Biochemist: How does a small helical binder cover a site that mixes greasy side chains, exposed backbone and charges of both signs? The target is a Solanaceae glutathione S-transferase: MGEENKVILHGMWASPYVKRVELALKVKGIPFEYIEEDLSNKSILLLKYNPIHKKVPVLVHNGKPVSESFVIIEYIDETWKNEPRLLPEDPYERSRVRFWASYIQQVTECMLKVFKGEEKALEEFYEKLNVLEDGIKNSSLGINTNIEGRNMGLLDIMIIITLGAYKVQEQVFGVKILDPDKTPLLCSGLSSLIELPIVKEITPPHDKVVSFLHFLKEMVFKSPAN

The starting minibinder has 85 residues: MIDPDDLSDEEYERLLAEAAEAARDEPDPPEAFLRAVAYLREVLSSDELLYLVLSRGLAEDLARIYEGGDLEGAARELARARRRR

Folding the sequences together gives this model.
Amino acid sequence: MGEENKVILHGMWASPYVKRVELALKVKGIPFEYIEEDLSNKSILLLKYNPIHKKVPVLVHNGKPVSESFVIIEYIDETWKNEPRLLPEDPYERSRVRFWASYIQQVTECMLKVFKGEEKALEEFYEKLNVLEDGIKNSSLGINTNIEGRNMGLLDIMIIITLGAYKVQEQVFGVKILDPDKTPLLCSGLSSLIELPIVKEITPPHDKVVSFLHFLKEMVFKSPAN
Amino acid sequence: MIDPDDLSDEEYERLLAEAAEAARDEPDPPEAFLRAVAYLREVLSSDELLYLVLSRGLAEDLARIYEGGDLEGAARELARARRRR
Repeated sequence: MGEENKVILHGMWASPYVKRVELALKVKGIPFEYIEEDLSNKSILLLKYNPIHKKVPVLVHNGKPVSESFVIIEYIDETWKNEPRLLPEDPYERSRVRFWASYIQQVTECMLKVFKGEEKALEEFYEKLNVLEDGIKNSSLGINTNIEGRNMGLLDIMIIITLGAYKVQEQVFGVKILDPDKTPLLCSGLSSLIELPIVKEITPPHDKVVSFLHFLKEMVFKSPAN
Repeated sequence: MIDPDDLSDEEYERLLAEAAEAARDEPDPPEAFLRAVAYLREVLSSDELLYLVLSRGLAEDLARIYEGGDLEGAARELARARRRR
């Protein structure tokens, strides 16, 4: 039967956690079937593979489920050892990548506070971007600011997904997210990364993103009247 | 108190049904959508609501119920409803 090495990704098209996995699979050149989460697609298979939380992303590899975006990405990199590697094998270098991945996750969480309009969130966000910029300057944050082709690692993926939609986010939320005068290396690296064909393949249509961000702004984050 | 990390499918479907019930007497689909979301905001924090939006496709589920299947359709209906005011 032809079901060996079957890879299925259960996701939601706007989730950054799902997009990280989707890009990781494409970077590794792994064919997969994508299943969009909705009420009509809450199949017996999703209940079987993630019965406790019923949430995405879930990667199903030959009927075996893996949950949580970072756990899934490590599983992908350990299971398919072909180049490019998403994380280094050397334990020290691997620990540095994990440190920065954790930090970029804090940047993601801080962006949500900015979108919610929390006081001082924007100052905190800019401080975190400066830390990323300094990490690029001193080569401790090993993102590839001038890549051509396919040599992305985990940290490139996380930067793309966290910051890659900044222009439409600035448009909808009315805030400045990136400033090339303050974080030039981060901005230059991101500009190179978002133009890669493999990144464009996972980028949703502009109008769909605009509508979704307006929904978040007006219906999820906007305070009901105080 | 609802914990969105631990929701079963039955609990999620019940939450959708409660939101639909809150909007039952509103005949205008964009306004019904707004009332369903308003109910959800009363029982969930913004973080919990965002979590369901991103992990379960809540916005798409609500849009499908009220607008025949997509968020863009729901957004157009909301824009039309706001102009009529």

Structural biologist: It has to bury nonpolar surface without stranding polar groups. All structures and outcomes here come from computation, not experiment.

Biochemist: Would changing the binder's Leu54 to Ala tighten or loosen its grip?

Structural biologist: Loosen it, by prediction. Leu54, in helix 3, rests against target Ser15 and Phe212. With alanine no reliable pose emerges, probably because a methyl group cannot fill that space.

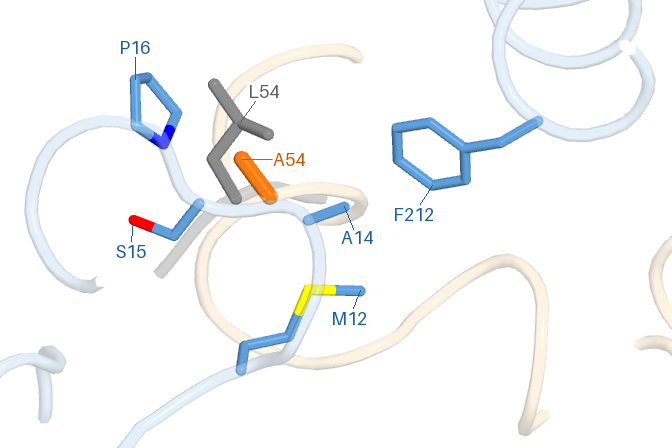
Leu54 to Ala near target Ser15 and Phe212, with the old side chain gray, the new one orange and target residues blue. Dashes in these pictures mark polar contacts in a single prediction; the text follows the consensus of the predictions, so the two can differ.

Biochemist: How does Asp6 to Ala affect the bound state?

Structural biologist: It is essentially unaltered in the model. This loop aspartate only grazes target Ile52 and His53, and alanine has no lasting contact, so little seems at stake. The starting design remains our reference.

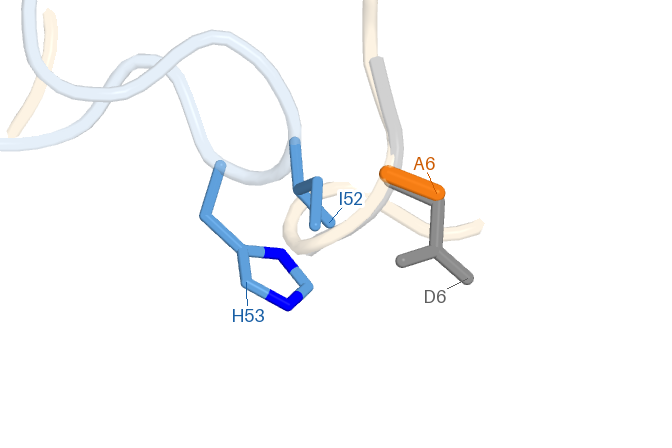
Asp6 to Ala beside target Ile52 and His53.

Biochemist: Assume Glu60 to Asn is introduced. Is binding predicted to drop?

Structural biologist: No, it's predicted to rise sharply, and this mutant becomes the reference. The glutamate, in helix 4, hydrogen-bonds to target Trp13. Asparagine instead bonds to target Glu36 and the Glu37 backbone, and lies against Asp38. A neutral amide that donates hydrogen bonds plausibly suits this acidic stretch better than another carboxylate.

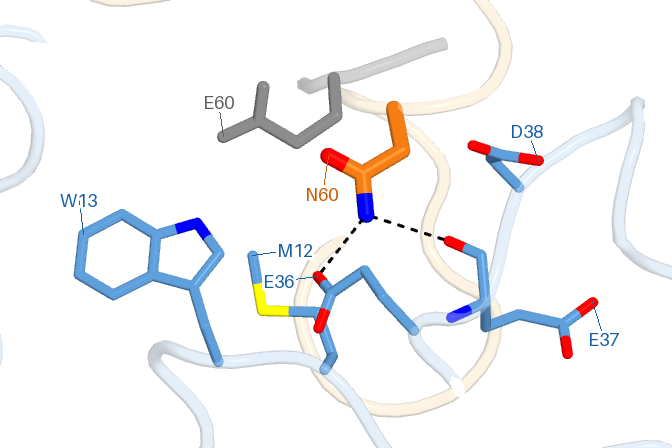
Glu60 to Asn among target Trp13, Glu36, Glu37 and Asp38.

Biochemist: Does combining Leu54 to Ala, Ser55 to Val, Asn60 to Glu and Glu72 to Arg gain or lose affinity?

Structural biologist: It loses a great deal of predicted affinity, with no dependable pose. It gives up the Asn60 amide and trims Leu54, both unfavorable on earlier evidence. Ser55's backbone bond to target Val56 may suffer too, but the shares can't be separated.

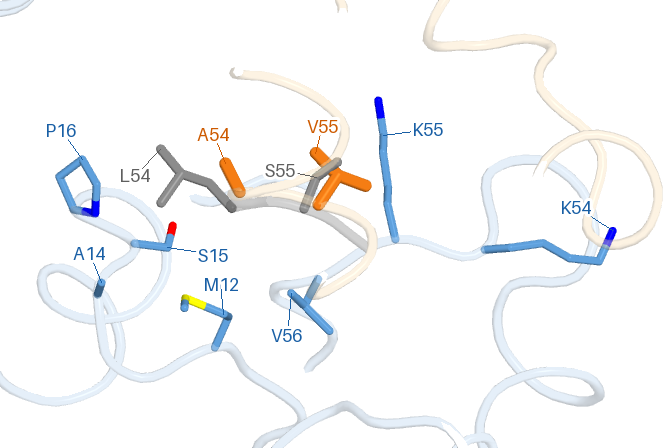
Leu54 to Ala and Ser55 to Val, laid onto the reference pose near target Ser15, Lys55 and Val56.

Biochemist: True or false: with Arg35 to Ala, Ser46 to Asp, Asp61 to Arg and Arg64 to Ser, it binds less well.

Structural biologist: True, far less well by prediction, and its placement is uncertain. Asp61 in helix 4 normally bonds to the backbone of target Leu39 and pairs with target Lys42. Arginine would face that lysine with a like charge, one possible cause among the four substitutions.

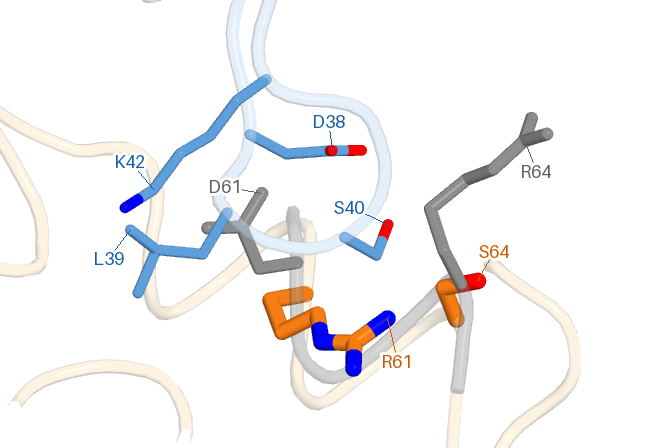
Asp61 to Arg and Arg64 to Ser near target Asp38, Leu39 and Lys42.

Biochemist: Would Glu72 to Arg alone tighten or loosen the grip?

Structural biologist: Loosen it, in the model. The helix 5 glutamate brushes target Ser211, and arginine only skims target Asp207, Lys208 and Ser211. Meanwhile binder Arg64 and Ile65 lose contact with target Leu39, which may explain the cost.

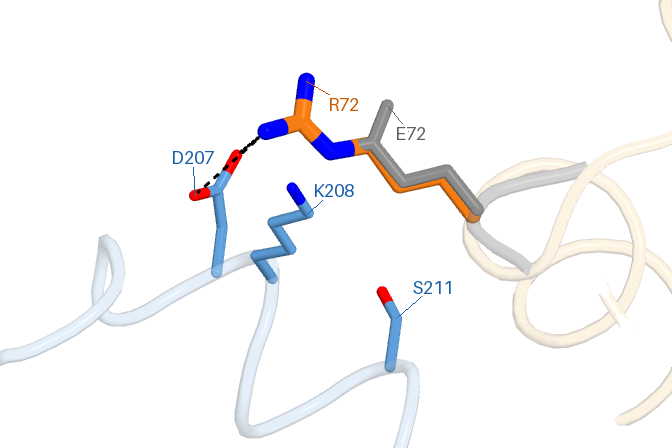
Glu72 to Arg near target Asp207, Lys208 and Ser211.

Biochemist: What happens to the bound state with Asp47 to Gly, Leu54 to Pro, Ser55 to Val and Ala75 to Ile?

Structural biologist: It is predicted to be severely destabilised, without a clear pose. Asp47's salt bridge to target Lys116 is removed, and both glycine and proline tend to disrupt helices, so helix 3 itself may suffer.

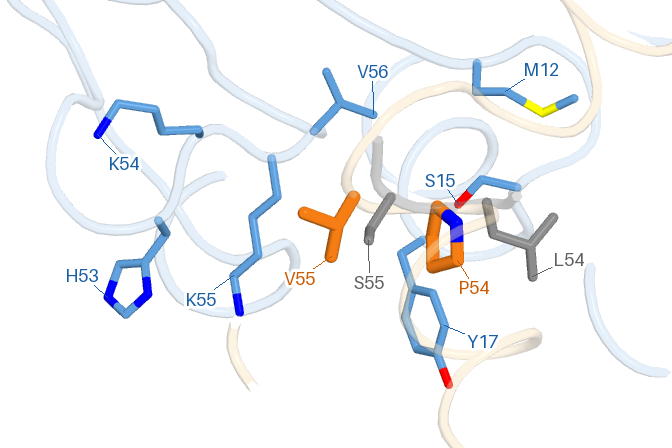
Leu54 to Pro and Ser55 to Val, overlaid on the reference pose near target Ser15, Lys55 and Val56.

Biochemist: Suppose we have Asp5 to Ala, Leu34 to Met, Ser46 to Trp and Asn60 to Lys. Does binding drop?

Structural biologist: Yes, it's predicted to drop steeply, and no convincing complex forms. Asp5's salt bridge to target Lys55 goes, as does the Asn60 amide. Tryptophan may also be too bulky where Ser46 meets target Phe221.

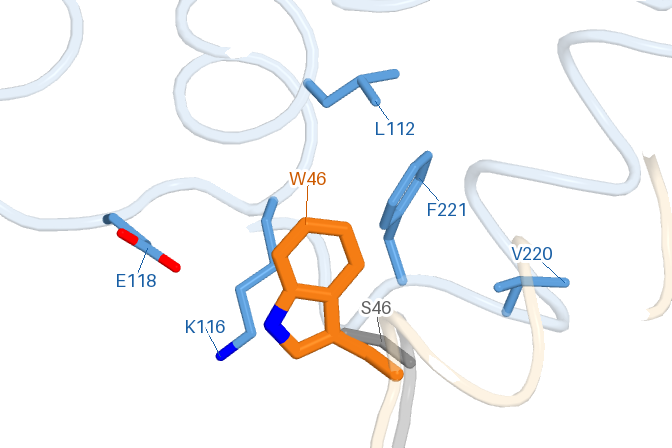
Ser46 to Trp near target Lys116, Val220 and Phe221.

Biochemist: Is affinity gained or lost with Tyr51 to Trp, Gly57 to Lys, Asp61 to Leu and Ala75 to Gly?

Structural biologist: Much is lost, by prediction, and the pose is unresolved. Tyr51 loses the hydroxyl available for its hydrogen bond to target Lys55, and leucine cannot replace Asp61's salt bridge to target Lys42. Any of the four could contribute.

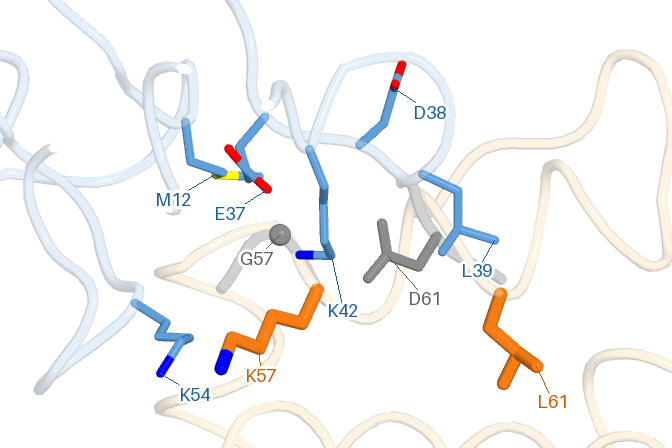
Asp61 to Leu and Gly57 to Lys, placed on the reference pose near target Glu37, Leu39 and Lys42.

Biochemist: True or false: Leu54 to Phe binds less well than the reference.

Structural biologist: True, and the computed loss is large. Leucine here touches target Ala14 and Ser15, and the ring adds target Pro16 and Phe212. However, Asn60 stops packing against target Asp38, and Arg64 against target Leu39. Perhaps fitting the ring disturbs helix 4, though the contacts hardly explain so large a loss.

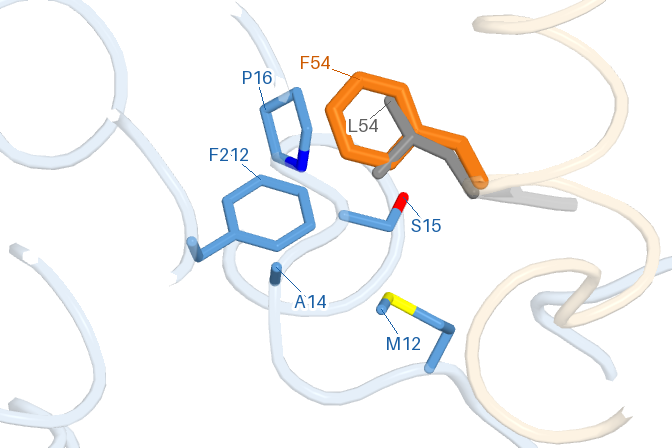
Leu54 to Phe beside target Ala14, Ser15, Pro16 and Phe212.

Biochemist: Would Leu34 to Phe, Leu54 to Phe, Glu67 to Phe and Glu72 to Arg together tighten or loosen the grip?

Structural biologist: Tighten it, the prediction says, and all four enter the reference. Phe67 in helix 4 reaches target Phe215, where glutamate had no stable partner. Arg72 now forms a salt bridge with target Asp207, and Phe54 again spans target Ala14 to Pro16 and Phe212. Position 34 trades packing on target Met219 for a glancing touch on Glu218. Two substitutions that hurt alone are thus part of a gain, suggesting that context matters, though none can take sole credit.

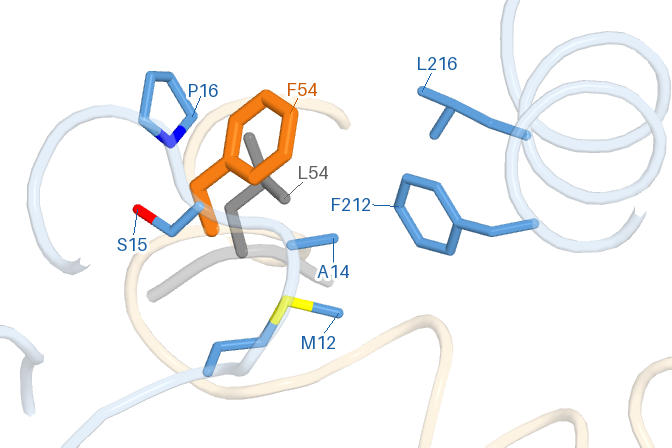
Leu54 to Phe near target Ser15, Pro16, Phe212 and Leu216.

Biochemist: How would you characterise the bound state with Tyr51 to Met, Leu62 to Ser, Arg64 to Lys and Ala74 to Gly?

Structural biologist: Strongly destabilised in the model, and the binder shifts. Leu62 covers target Phe215 and Met219, whereas serine bonds to target Asp38. Ala74's contact with that phenylalanine also goes, along with Arg64's salt bridge to target Asp38 and Tyr51's bond to target Lys55. Lost nonpolar cover is a plausible contributor.

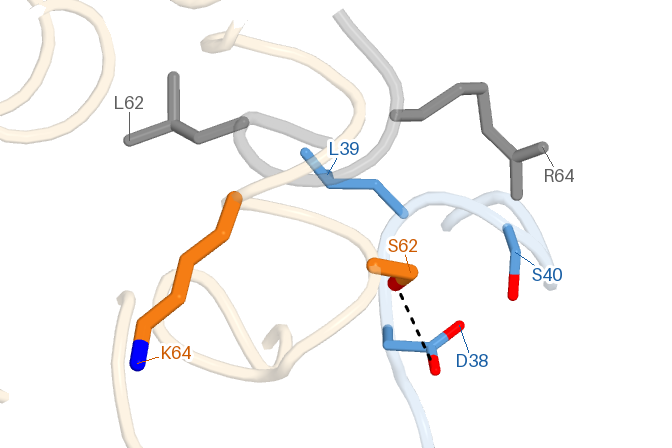
Leu62 to Ser and Arg64 to Lys near target Asp38 and Leu39, with the old binder laid onto the new pose.

Biochemist: Assume Asp9 to Leu, Tyr51 to Ile, Arg64 to Ser and Glu77 to Arg. Is binding predicted to drop?

Structural biologist: No, it's predicted to rise, making this the reference. Asp9 in helix 1 scarcely reaches the target, while leucine settles against target Lys42 and Ser43. Binder Asp5 also gains a salt bridge to target Lys55. These gains may outweigh losing the Tyr51 and Arg64 interactions. Position 77 has no persistent contact either way.

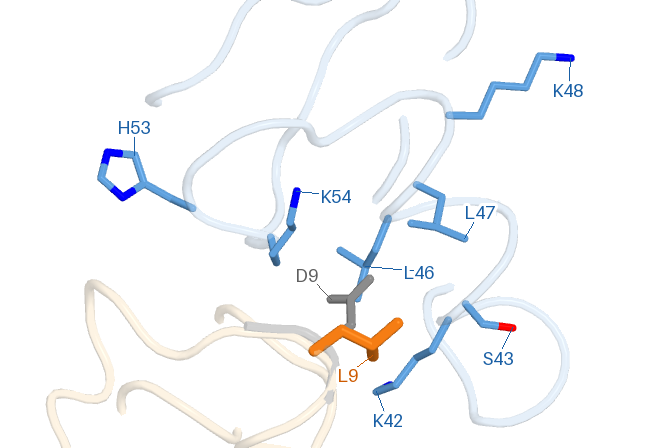
Asp9 to Leu near target Lys42, Ser43 and Leu47.

Biochemist: Does Asp61 to Ser gain or lose affinity?

Structural biologist: It loses predicted affinity. Serine keeps neither the bond to the target's Leu39 backbone nor the salt bridge to its Lys42, and binder Leu9 and Tyr12 also let go of that lysine. The carboxylate appears to anchor this patch.

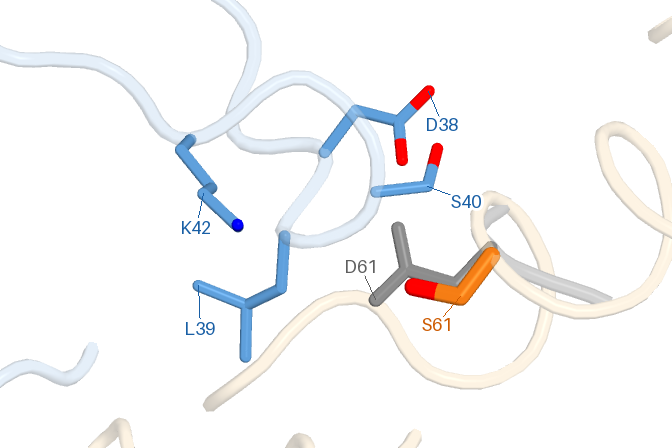
Asp61 to Ser beside target Asp38, Leu39 and Lys42.

Biochemist: True or false: Leu9 to Phe, Phe54 to Ile, Leu58 to Asp and Leu78 to Tyr weaken binding.

Structural biologist: True, drastically so by prediction, leaving no trustworthy pose. All four original side chains nestle against the target. Leu58 meets target Met219, where burying a charge is probably costly, but the three changes of shape could matter too.

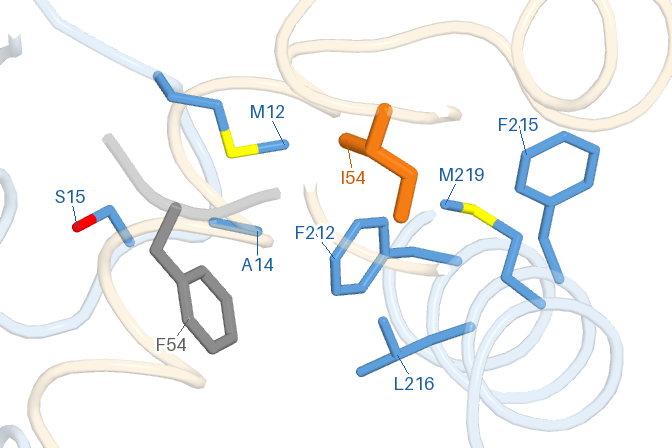
Phe54 to Ile, superimposed on the reference pose near target Ala14, Ser15 and Phe212.

Biochemist: Would Ser55 to Thr tighten or loosen the grip?

Structural biologist: Likely neither, by prediction, so the reference keeps serine. Both residues lean on target Lys55 and bond backbone to backbone with target Val56, an interaction that an extra methyl apparently leaves alone.

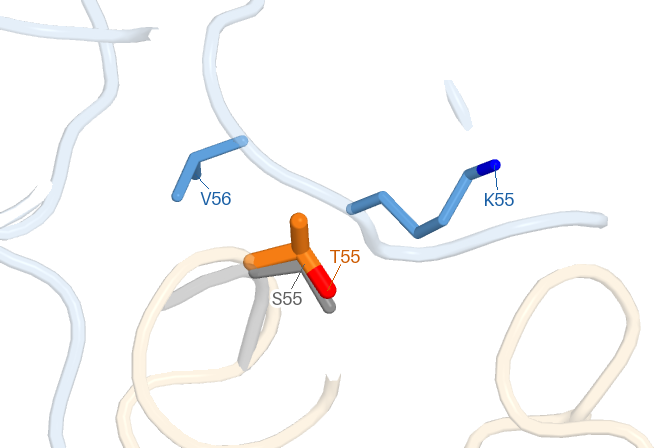
Ser55 to Thr beside target Lys55 and Val56.

Biochemist: Which design comes out best overall?

Structural biologist: The current reference, predicted to bind far better than the start. It carries Leu9, Phe34, Ile51, Phe54, Asn60, Ser64, Phe67, Arg72 and Arg77: MIDPDDLSLEEYERLLAEAAEAARDEPDPPEAFFRAVAYLREVLSSDELLILVFSRGLANDLASIYFGGDLRGAARRLARARRRR

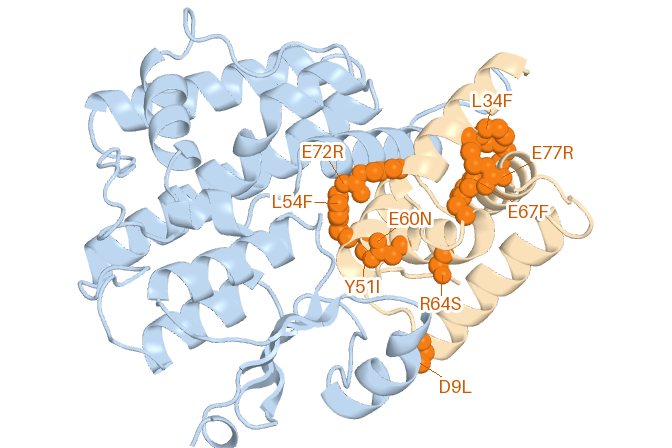
The final complex, with the target pale blue, the binder pale orange and side chains that differ from the start as orange spheres.

Biochemist: So what does this target want from a binder?

Structural biologist: The clearest predicted preferences are a neutral amide at binder position 60, facing the target's acidic stretch, and a carboxylate at 61, facing its Leu39 backbone and Lys42. Position 54 favors a sizeable hydrophobe, with phenylalanine succeeding only alongside other substitutions, as does arginine at 72.

The predictions also favor nonpolar cover over target Phe212, Phe215, Leu216 and Met219, supplied by binder Phe33, Leu50, Val53, Leu58, Leu62, Phe67 and Leu71, with Asp5 and Asp47 pairing with target lysines. That evidence comes from contacts and combined substitutions, so it is less direct. They disfavor alanine at 54, glutamate at 60 and losing Asp61, and, more tentatively, polar residues within the nonpolar cover or helix breakers in helix 3.